Mutating a minibinder against a nuclear transport factor 2 family protein

The target is a nuclear transport factor 2 family protein from Flavobacteriaceae: MKLIVCSLLFFLSLNVFAQNRSTLEVYRHHEEALLNKNKAEIMKDYDENSIIVTPDGKVNKGLEEISKTFDYAFAEFFPENIEMHKLQEVIEEGIVFLVYKVSDGTTGKEVTPFAVDTFVIEDGKIKYQTIASQMPPEN

The starting binder has 64 residues: SKYEKAFEEIKEELEELYDADSTEENVIKVMRLVNQFIILWLESDGDQEDFDEIIDLGIKALSK

Predicted starting complex, target first:
Amino acid sequence: MKLIVCSLLFFLSLNVFAQNRSTLEVYRHHEEALLNKNKAEIMKDYDENSIIVTPDGKVNKGLEEISKTFDYAFAEFFPENIEMHKLQEVIEEGIVFLVYKVSDGTTGKEVTPFAVDTFVIEDGKIKYQTIASQMPPEN
Amino acid sequence: SKYEKAFEEIKEELEELYDADSTEENVIKVMRLVNQFIILWLESDGDQEDFDEIIDLGIKALSK
């Protein structure tokens, strides 16, 4: 009797520890997935309640719309070799503010001169994200 | 200046949203206001103190 009860409590404790990634774990996974252009891993950080507001002000809710957002970004904006330079990074419980720039790691050409991503991370997922970016100057 | 007027308006709206319920609609409004300010700040060569203040207000409103 006592041994069985202790085993059940132990299993419940392990289950609680395995349920959700921390804010930092989600953020680091998302960054790595993006830098590797690994859409399958990128999409694991979202669910049907997730919302991305893109630089054009469009609201993209749920996995289908978010997936299309990344398809478009990879086709039109991201270089093959992404080089990201963080200018400021604020990580609080459930919140990340990231100020950065992006260049083409092969050519050195600036792709995104200044951008800010805001993340609200809950329950091991990105719940809300906004992306503001400056367009590169014309040559 | 147009920049200073817009900055004060965004700051006031963020302060109001800090006091409001954290509904999905209100969270999106906070995030859009922060993005709007950042674009304005870049276009106007705003100072770092204004940037830091808006980010702090945004974090406070989102953390509620």
């Amino acid at each position: 009797m006592k041994l069985i009860v202790c085993s059940l409590l132990f299993f419940l404790s392990l289950n609680v520890f395995a349920q959700n990634r921390s804010t930092l774990e989600v953020y680091r996974h998302h960054e790595e997935a993006l830098l590797n252009k690994n859409k399958a891993e990128i999409m694991k950080d979202y669910d049907e309640n997730s919302i991305i507001v893109t630089p054009d002000g469009k609201v993209n809710k749920g996995l289908e719309e978010i997936s299309k957002t990344f398809d478009y970004a990879f086709a039109e904006f991201f270089p093959e070799n992404i080089e990201m330079h963080k200018l400021q990074e604020v990580i609080e419980e459930g919140i990340v503010f990231l100020v950065y720039k992006v260049s083409d790691g092969t050519t050195g050409k600036e792709v995104t001169p200044f951008a800010v991503d805001t993340f609200v991370i809950e329950d091991g997922k990105i719940k809300y994200q906004t992306i503001a970016s400056q367009m590169p100057p014309e040559n | 200046s147009k920049y200073e007027k817009a900055f004060e308006e965004i700051k006031e709206e963020l302060e109001e949203l800090y006091d409001a319920d954290s509904t999905e609609e209100n969270v999106i409004k906070v995030m859009r206001l922060v993005n709007q300010f950042i674009i304005l700040w870049l276009e106007s060569d705003g100072d770092q103190e204004d940037f830091d203040e808006i980010i702090d207000l945004g974090i406070k409103a989102l953390s509620k």

The binder lays its second and third helices across the target's β-strands. There the target offers hydrophobic side chains such as I51, I95, F97, F114 and V116, interspersed with polar ones such as K61 and T130. All structures and effects on binding described here are computed from a model of the interface, and none is measured. Each mutant alters one binder residue and is compared with the parent, the best design up to that point.

M31, in helix 2, rests against target Y128, Q129 and T130. What does M31K do?

Result: The mutation is expected to reduce affinity, and the mutant has no reliable docked position. Lysine probably brings a charge to a spot that prefers a nonpolar side chain.

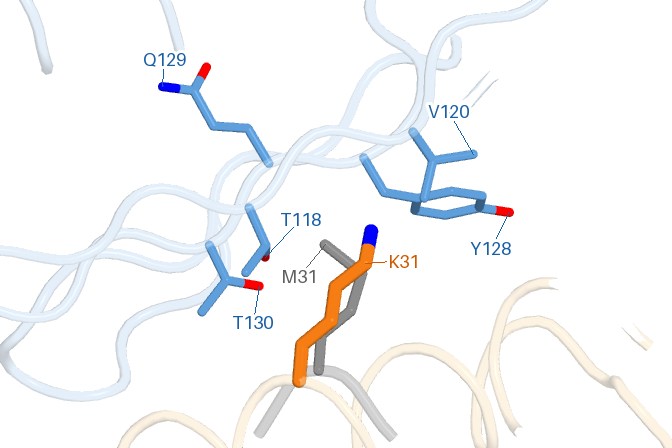
M31K near target Y128, Q129 and T130, with the old side chain gray, the new one orange and target residues blue. The close-ups each come from a single predicted structure, whose polar contacts are dashed; the discussion ignores those that don't recur across predictions.

N35, a turn further along, hydrogen-bonds to target T130 and touches A132. How does N35Y fare?

Result: It is computed to be unfavorable, and the binder's placement becomes uncertain. A rigid aromatic ring may be too bulky this close to the strands.

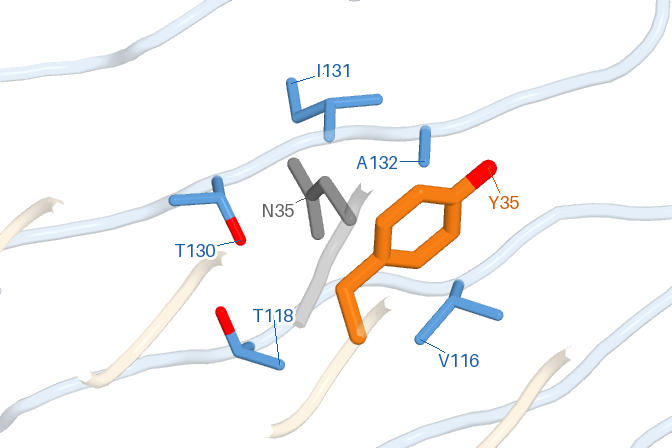
N35Y with target V116, T130 and A132.

What about N35Q, which keeps the amide that meets target T130 but lengthens its reach?

Result: Predicted affinity is essentially unchanged, so the parent keeps N35. Glutamine still touches target A132 and hydrogen-bonds to the backbone of T54 and I131 instead of to T130. One polar arrangement seems to substitute for another.

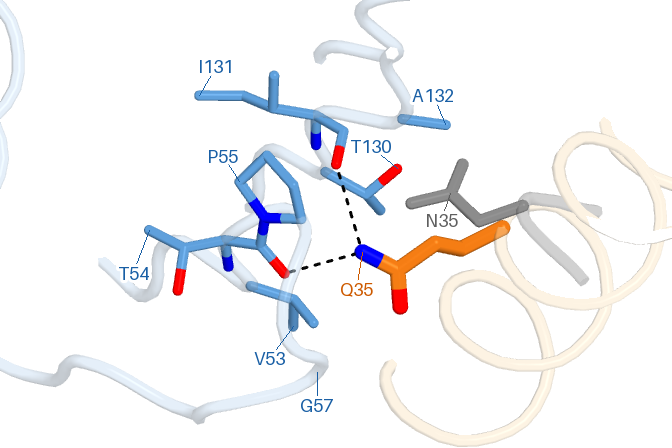
N35Q with target T54, T130, I131 and A132.

M31L puts a branched side chain where methionine meets target Y128, Q129 and T130. What follows?

Result: This is expected to enhance affinity greatly, and the mutant becomes the parent. L31 sits against target T118, V120 and T130. Binder R32 trades its hydrogen bond to the target G57 backbone for packing on V53 and T130, while binder N35 gains target V116 and binder L62 leaves target V120. Compact, nonpolar leucine probably seats the helix more snugly.

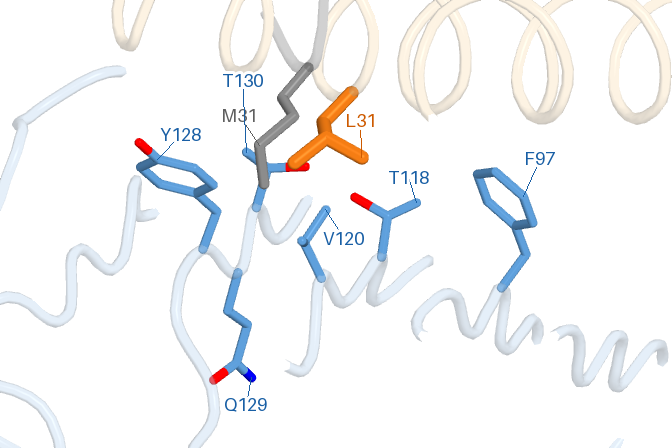
M31L with target T118, V120, Y128 and T130.

In the L31 parent, R32 lies along target V53 and T130. What is the effect of R32Y?

Result: A large reduction in affinity is expected. Tyrosine only grazes target T130, and binder W41 loses target Q88. A stiff ring apparently cannot follow the surface as arginine's long chain does.

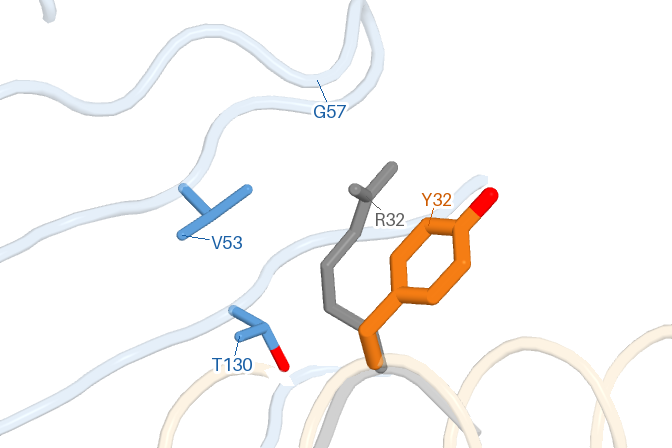
R32Y with target V53, G57 and T130.

Q48, in helix 3, hydrogen-bonds to target Q88. How does Q48S compare?

Result: The mutation is computed to be strongly unfavorable. Serine makes no lasting contact with the target, and binder I39 loses target V116. Although serine can form hydrogen bonds, it is probably too short to reach this partner.

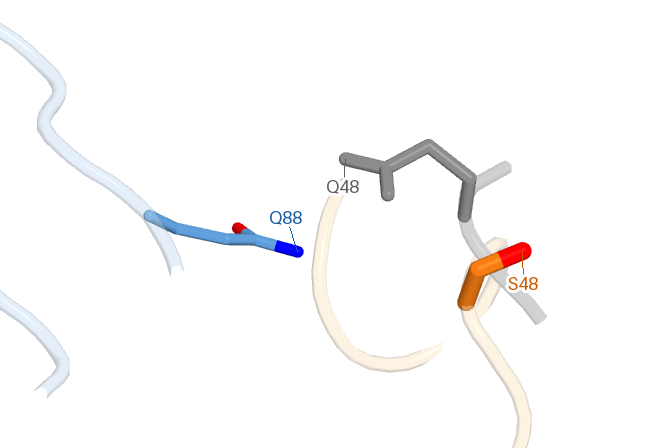
Q48S with target Q88.

E24, in helix 2, forms a salt bridge with target K61 and lies against I51 and Y128. What happens with E24V?

Result: Affinity is expected to fall sharply. Valine keeps only the contact with target Y128. It has neither the charge to pair with K61 nor, it seems, the length to reach I51.

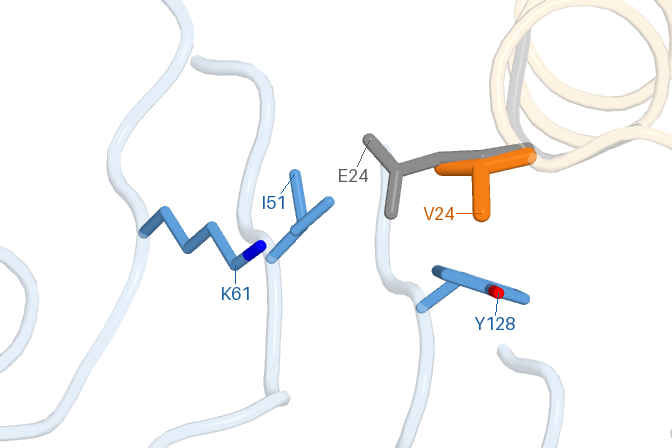
E24V with target I51, K61 and Y128.

L62, near the end of helix 3, touches target I95. What does L62Q do?

Result: It is computed to be highly unfavorable, leaving no dependable model of the complex. A polar amide is probably a poor replacement for leucine's shape and nonpolar surface beside an isoleucine.

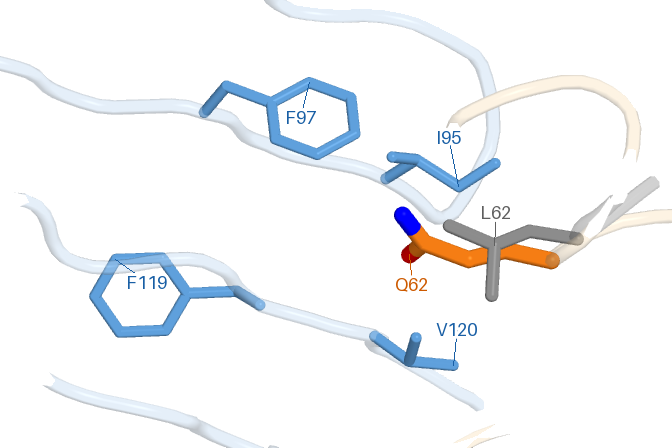
L62Q laid onto the parent's pose, with target I95, F97 and V120.

V27, in helix 2, leans on target Y128. How does V27H fare?

Result: This is expected to reduce affinity substantially. Histidine still meets Y128, but binder L31 loses target T118 and binder R32 loses target V53 and T130. New contacts form further away, including binder F51 with target V90. The larger ring may nudge helix 2 out of its seat.

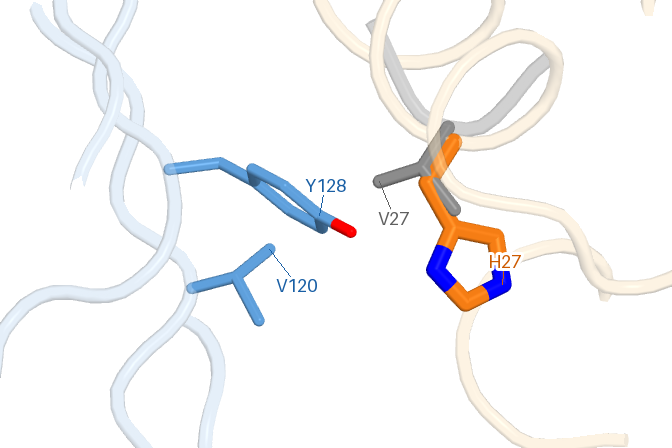
V27H with target V120 and Y128.

R32Q puts a neutral amide in place of the arginine on target V53 and T130. What is the outcome?

Result: The change is computed to be unfavorable, though less so than tyrosine. Glutamine merely brushes target V53, G57 and T130, suggesting that it is flexible enough to fit but too small to cover the patch.

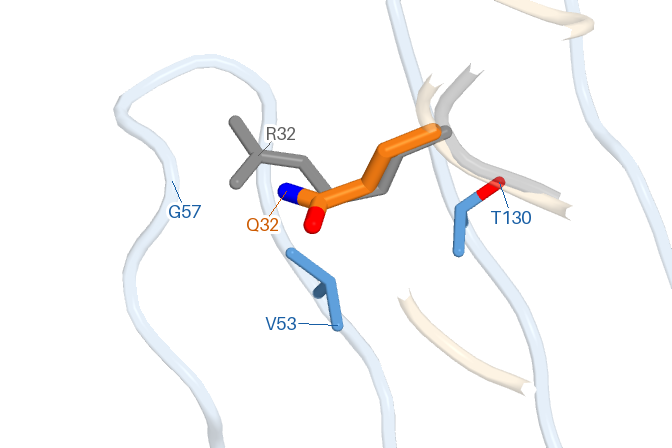
R32Q with target V53, G57 and T130.

I59, in helix 3, contacts target E92 and F97. What follows from I59Y?

Result: A steep drop in affinity is expected. Tyrosine touches target E92 and I95 but not F97, while binder R32 loses target T130 and binder I39 loses target V116. The ring's bulk may disturb how both helices sit.

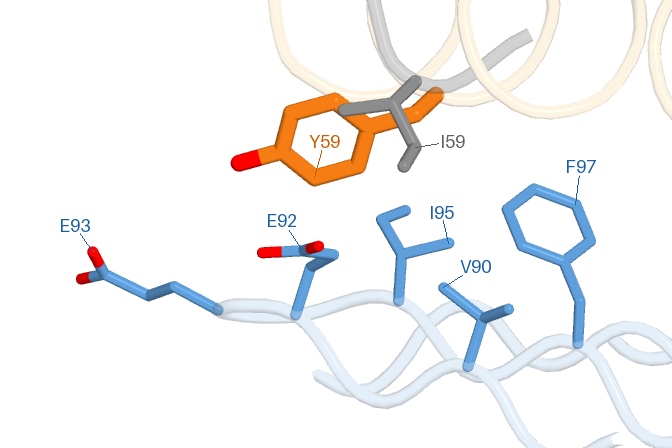
I59Y with target E92, I95 and F97.

L42, late in helix 2, covers target V99 and F114. What does L42P do?

Result: Proline is computed to be very unfavorable. It touches target F114 and Q134 but leaves V99, and contacts change as far away as binder E24. Lacking a backbone NH, proline probably distorts the helix as well as supplying less hydrophobic surface.

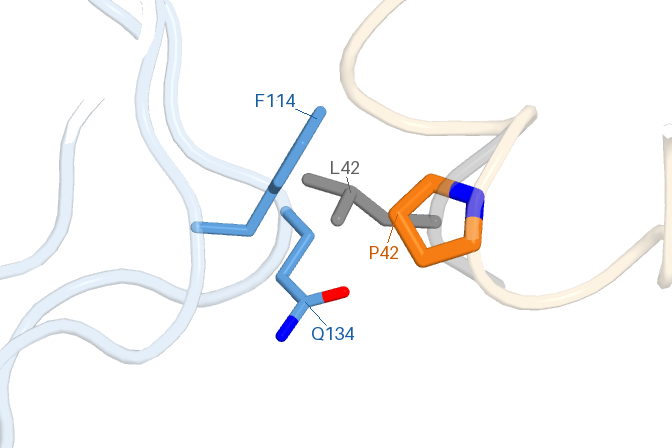
L42P with the parent laid onto the mutant's pose, showing target F114 and Q134.

W41, its neighbor, rests on target Q88. How does W41H compare?

Result: The mutation is expected to reduce affinity greatly. Histidine finds no consistent partner, and binder L31 and R32 both lose target contacts. The smaller ring probably cannot span the gap that tryptophan does.

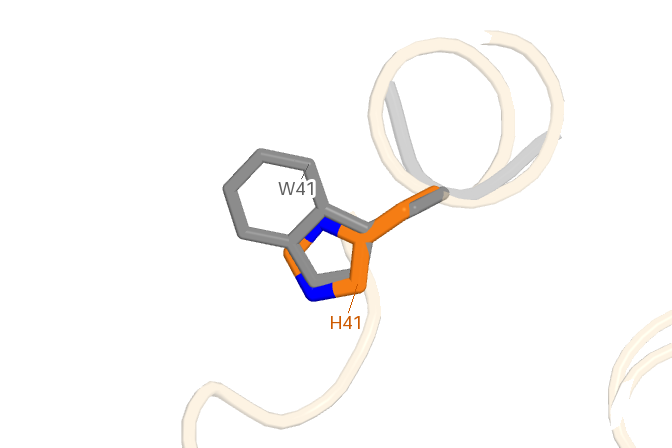
W41H with the parent laid onto the mutant's pose and no target residue near enough to be drawn.

R32K keeps the positive charge of the residue lying on target V53 and T130. What happens?

Result: Lysine is computed to be strongly unfavorable. It only skims target V53, G57 and V59, and binder L31 loses target T118. Charge alone appears insufficient, so arginine's reach and flat guanidinium group may be what count.

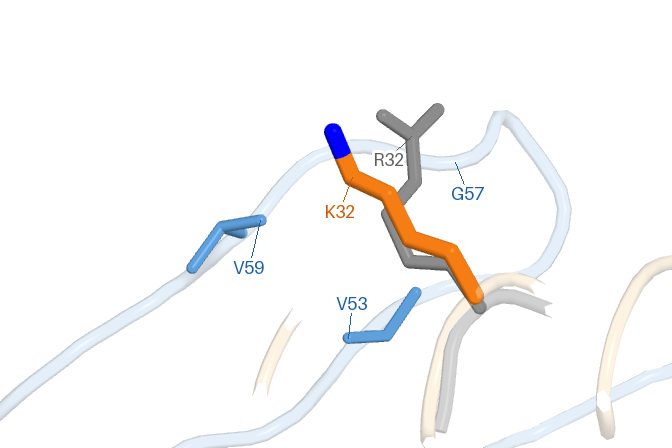
R32K with the parent laid onto the mutant's pose, showing target V53, G57 and V59.

I39, in helix 2, is surrounded by target F114, V116, A132 and S133. What is the effect of I39F?

Result: Affinity is expected to decline markedly. Phenylalanine touches the same residues, but binder I28, L31 and R32 lose target I51, V120 and V53, respectively. The larger side chain may keep its own contacts by levering away the earlier turns of the helix.

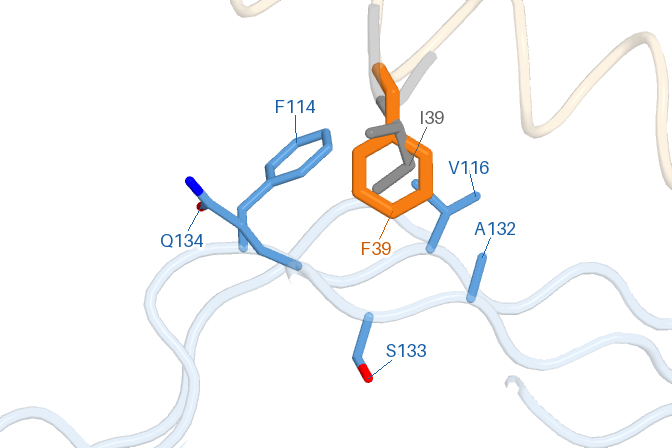
I39F with target F114, V116, A132 and S133.

F51, in helix 3, sits against target Q88 and V99. What does adding a hydroxyl through F51Y do?

Result: It is computed to be highly unfavorable. Tyrosine keeps target Q88 but loses V99, and binder W41 and Q48 both lose their hold on Q88. The hydroxyl probably forces the ring to shift, upsetting the cluster around that glutamine.

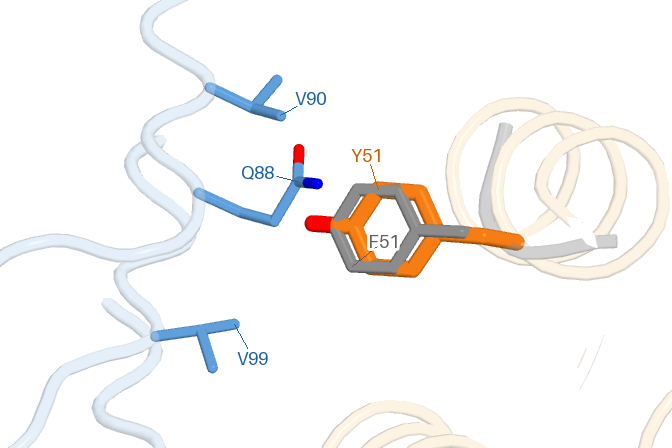
F51Y with target Q88, V90 and V99.

How does R32H fare, with an imidazole replacing the arginine on target V53 and T130?

Result: This is expected to reduce affinity greatly. Histidine has no persistent target contact, and binder N35 loses a hydrogen bond to the target T130 backbone. Like the other replacements here, it seems unable to reproduce arginine's reach and shape.

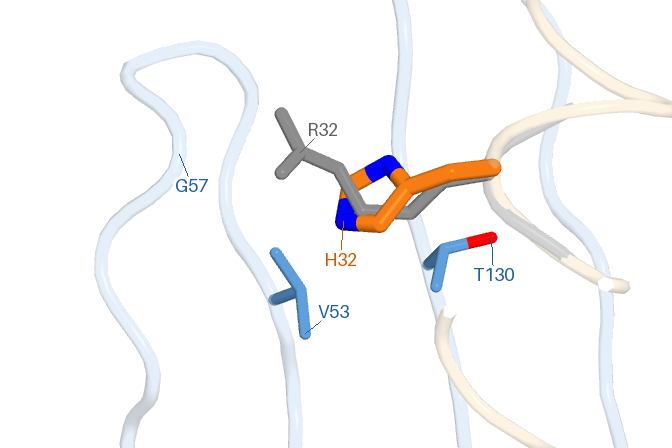
R32H with target V53, G57 and T130.

L62M exchanges the leucine on target I95 for another nonpolar residue. What follows?

Result: The exchange is computed to be very unfavorable, and the binder can no longer be placed with confidence. Since glutamine behaves similarly, leucine's branched shape may matter in addition to its hydrophobicity, though the contacts cannot confirm this.

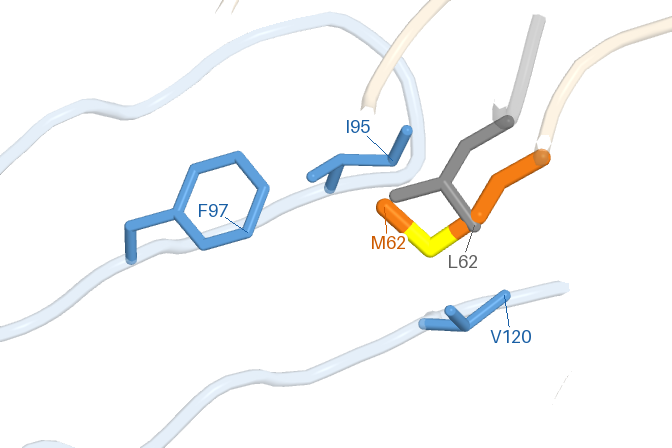
L62M with target I95, F97 and V120.

In the current parent, N35 touches target V116, T130 and A132 and hydrogen-bonds to both the side chain and the backbone of T130. What does N35S do?

Result: Serine is expected to enhance affinity, and the mutation is kept. S35 retains target V116 and a hydrogen bond to T130 while giving up the other contacts. Binder I28 gains target Y128, binder I59 moves from target F97 to I95, and binder L62 picks up F97. A small polar residue may let the helices settle better, in a space that tolerates flexible glutamine but not tyrosine.

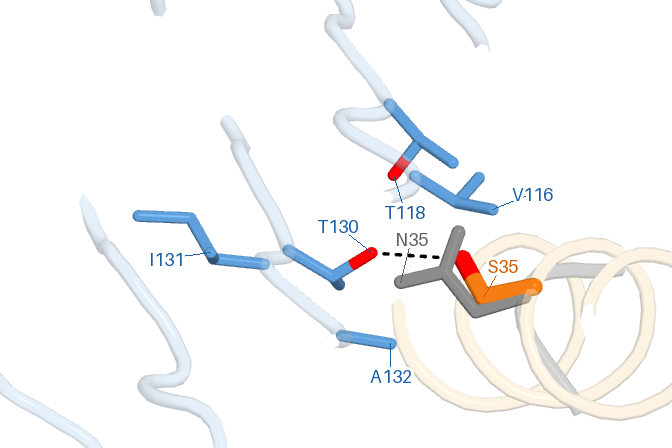
N35S with target V116, T130 and A132.

The best design overall is M31L+N35S, with a confidently modelled interface and a predicted affinity far above that of the starting binder: SKYEKAFEEIKEELEELYDADSTEENVIKVLRLVSQFIILWLESDGDQEDFDEIIDLGIKALSK

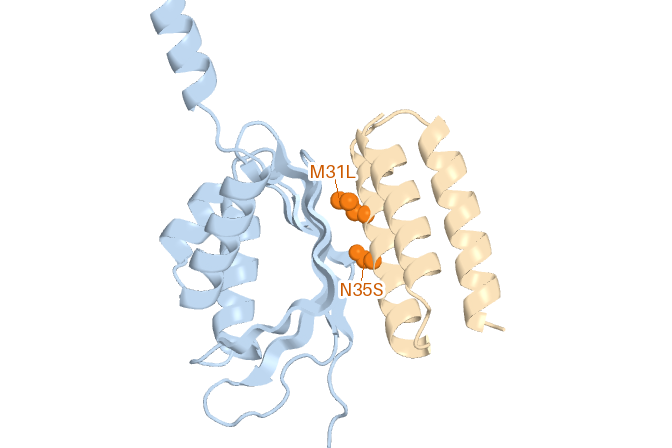
The final complex, with the target pale blue, the binder pale orange and the side chains of L31 and S35 as orange spheres.

The predictions favor a binder that fits closely against this target's strands. At the center of helix 2, they favor leucine at 31 against target T118, V120, Y128 and T130, and a small hydrogen-bonding serine at 35 facing T130. Arginine at 32, lying on target V53 and T130, is preferred over every replacement tried.

Around that center, the favored hydrophobic residues are binder V27 on target Y128, I39 on V116, L42 on V99 and F114, and I59 and L62 on the patch formed by I95 and F97. The flanks call for an acidic residue at binder position 24 to pair with target K61, and for binder W41, Q48 and F51 to gather around target Q88.

The predictions argue against a charge at 31, bulkier rings at 27, 35, 39 or 59, smaller side chains at 24, 41 or 48, and proline at 42. Even the conservative mutations R32K, F51Y and L62M are computed to be costly, so a side chain's exact shape appears to matter here as well as its chemical class.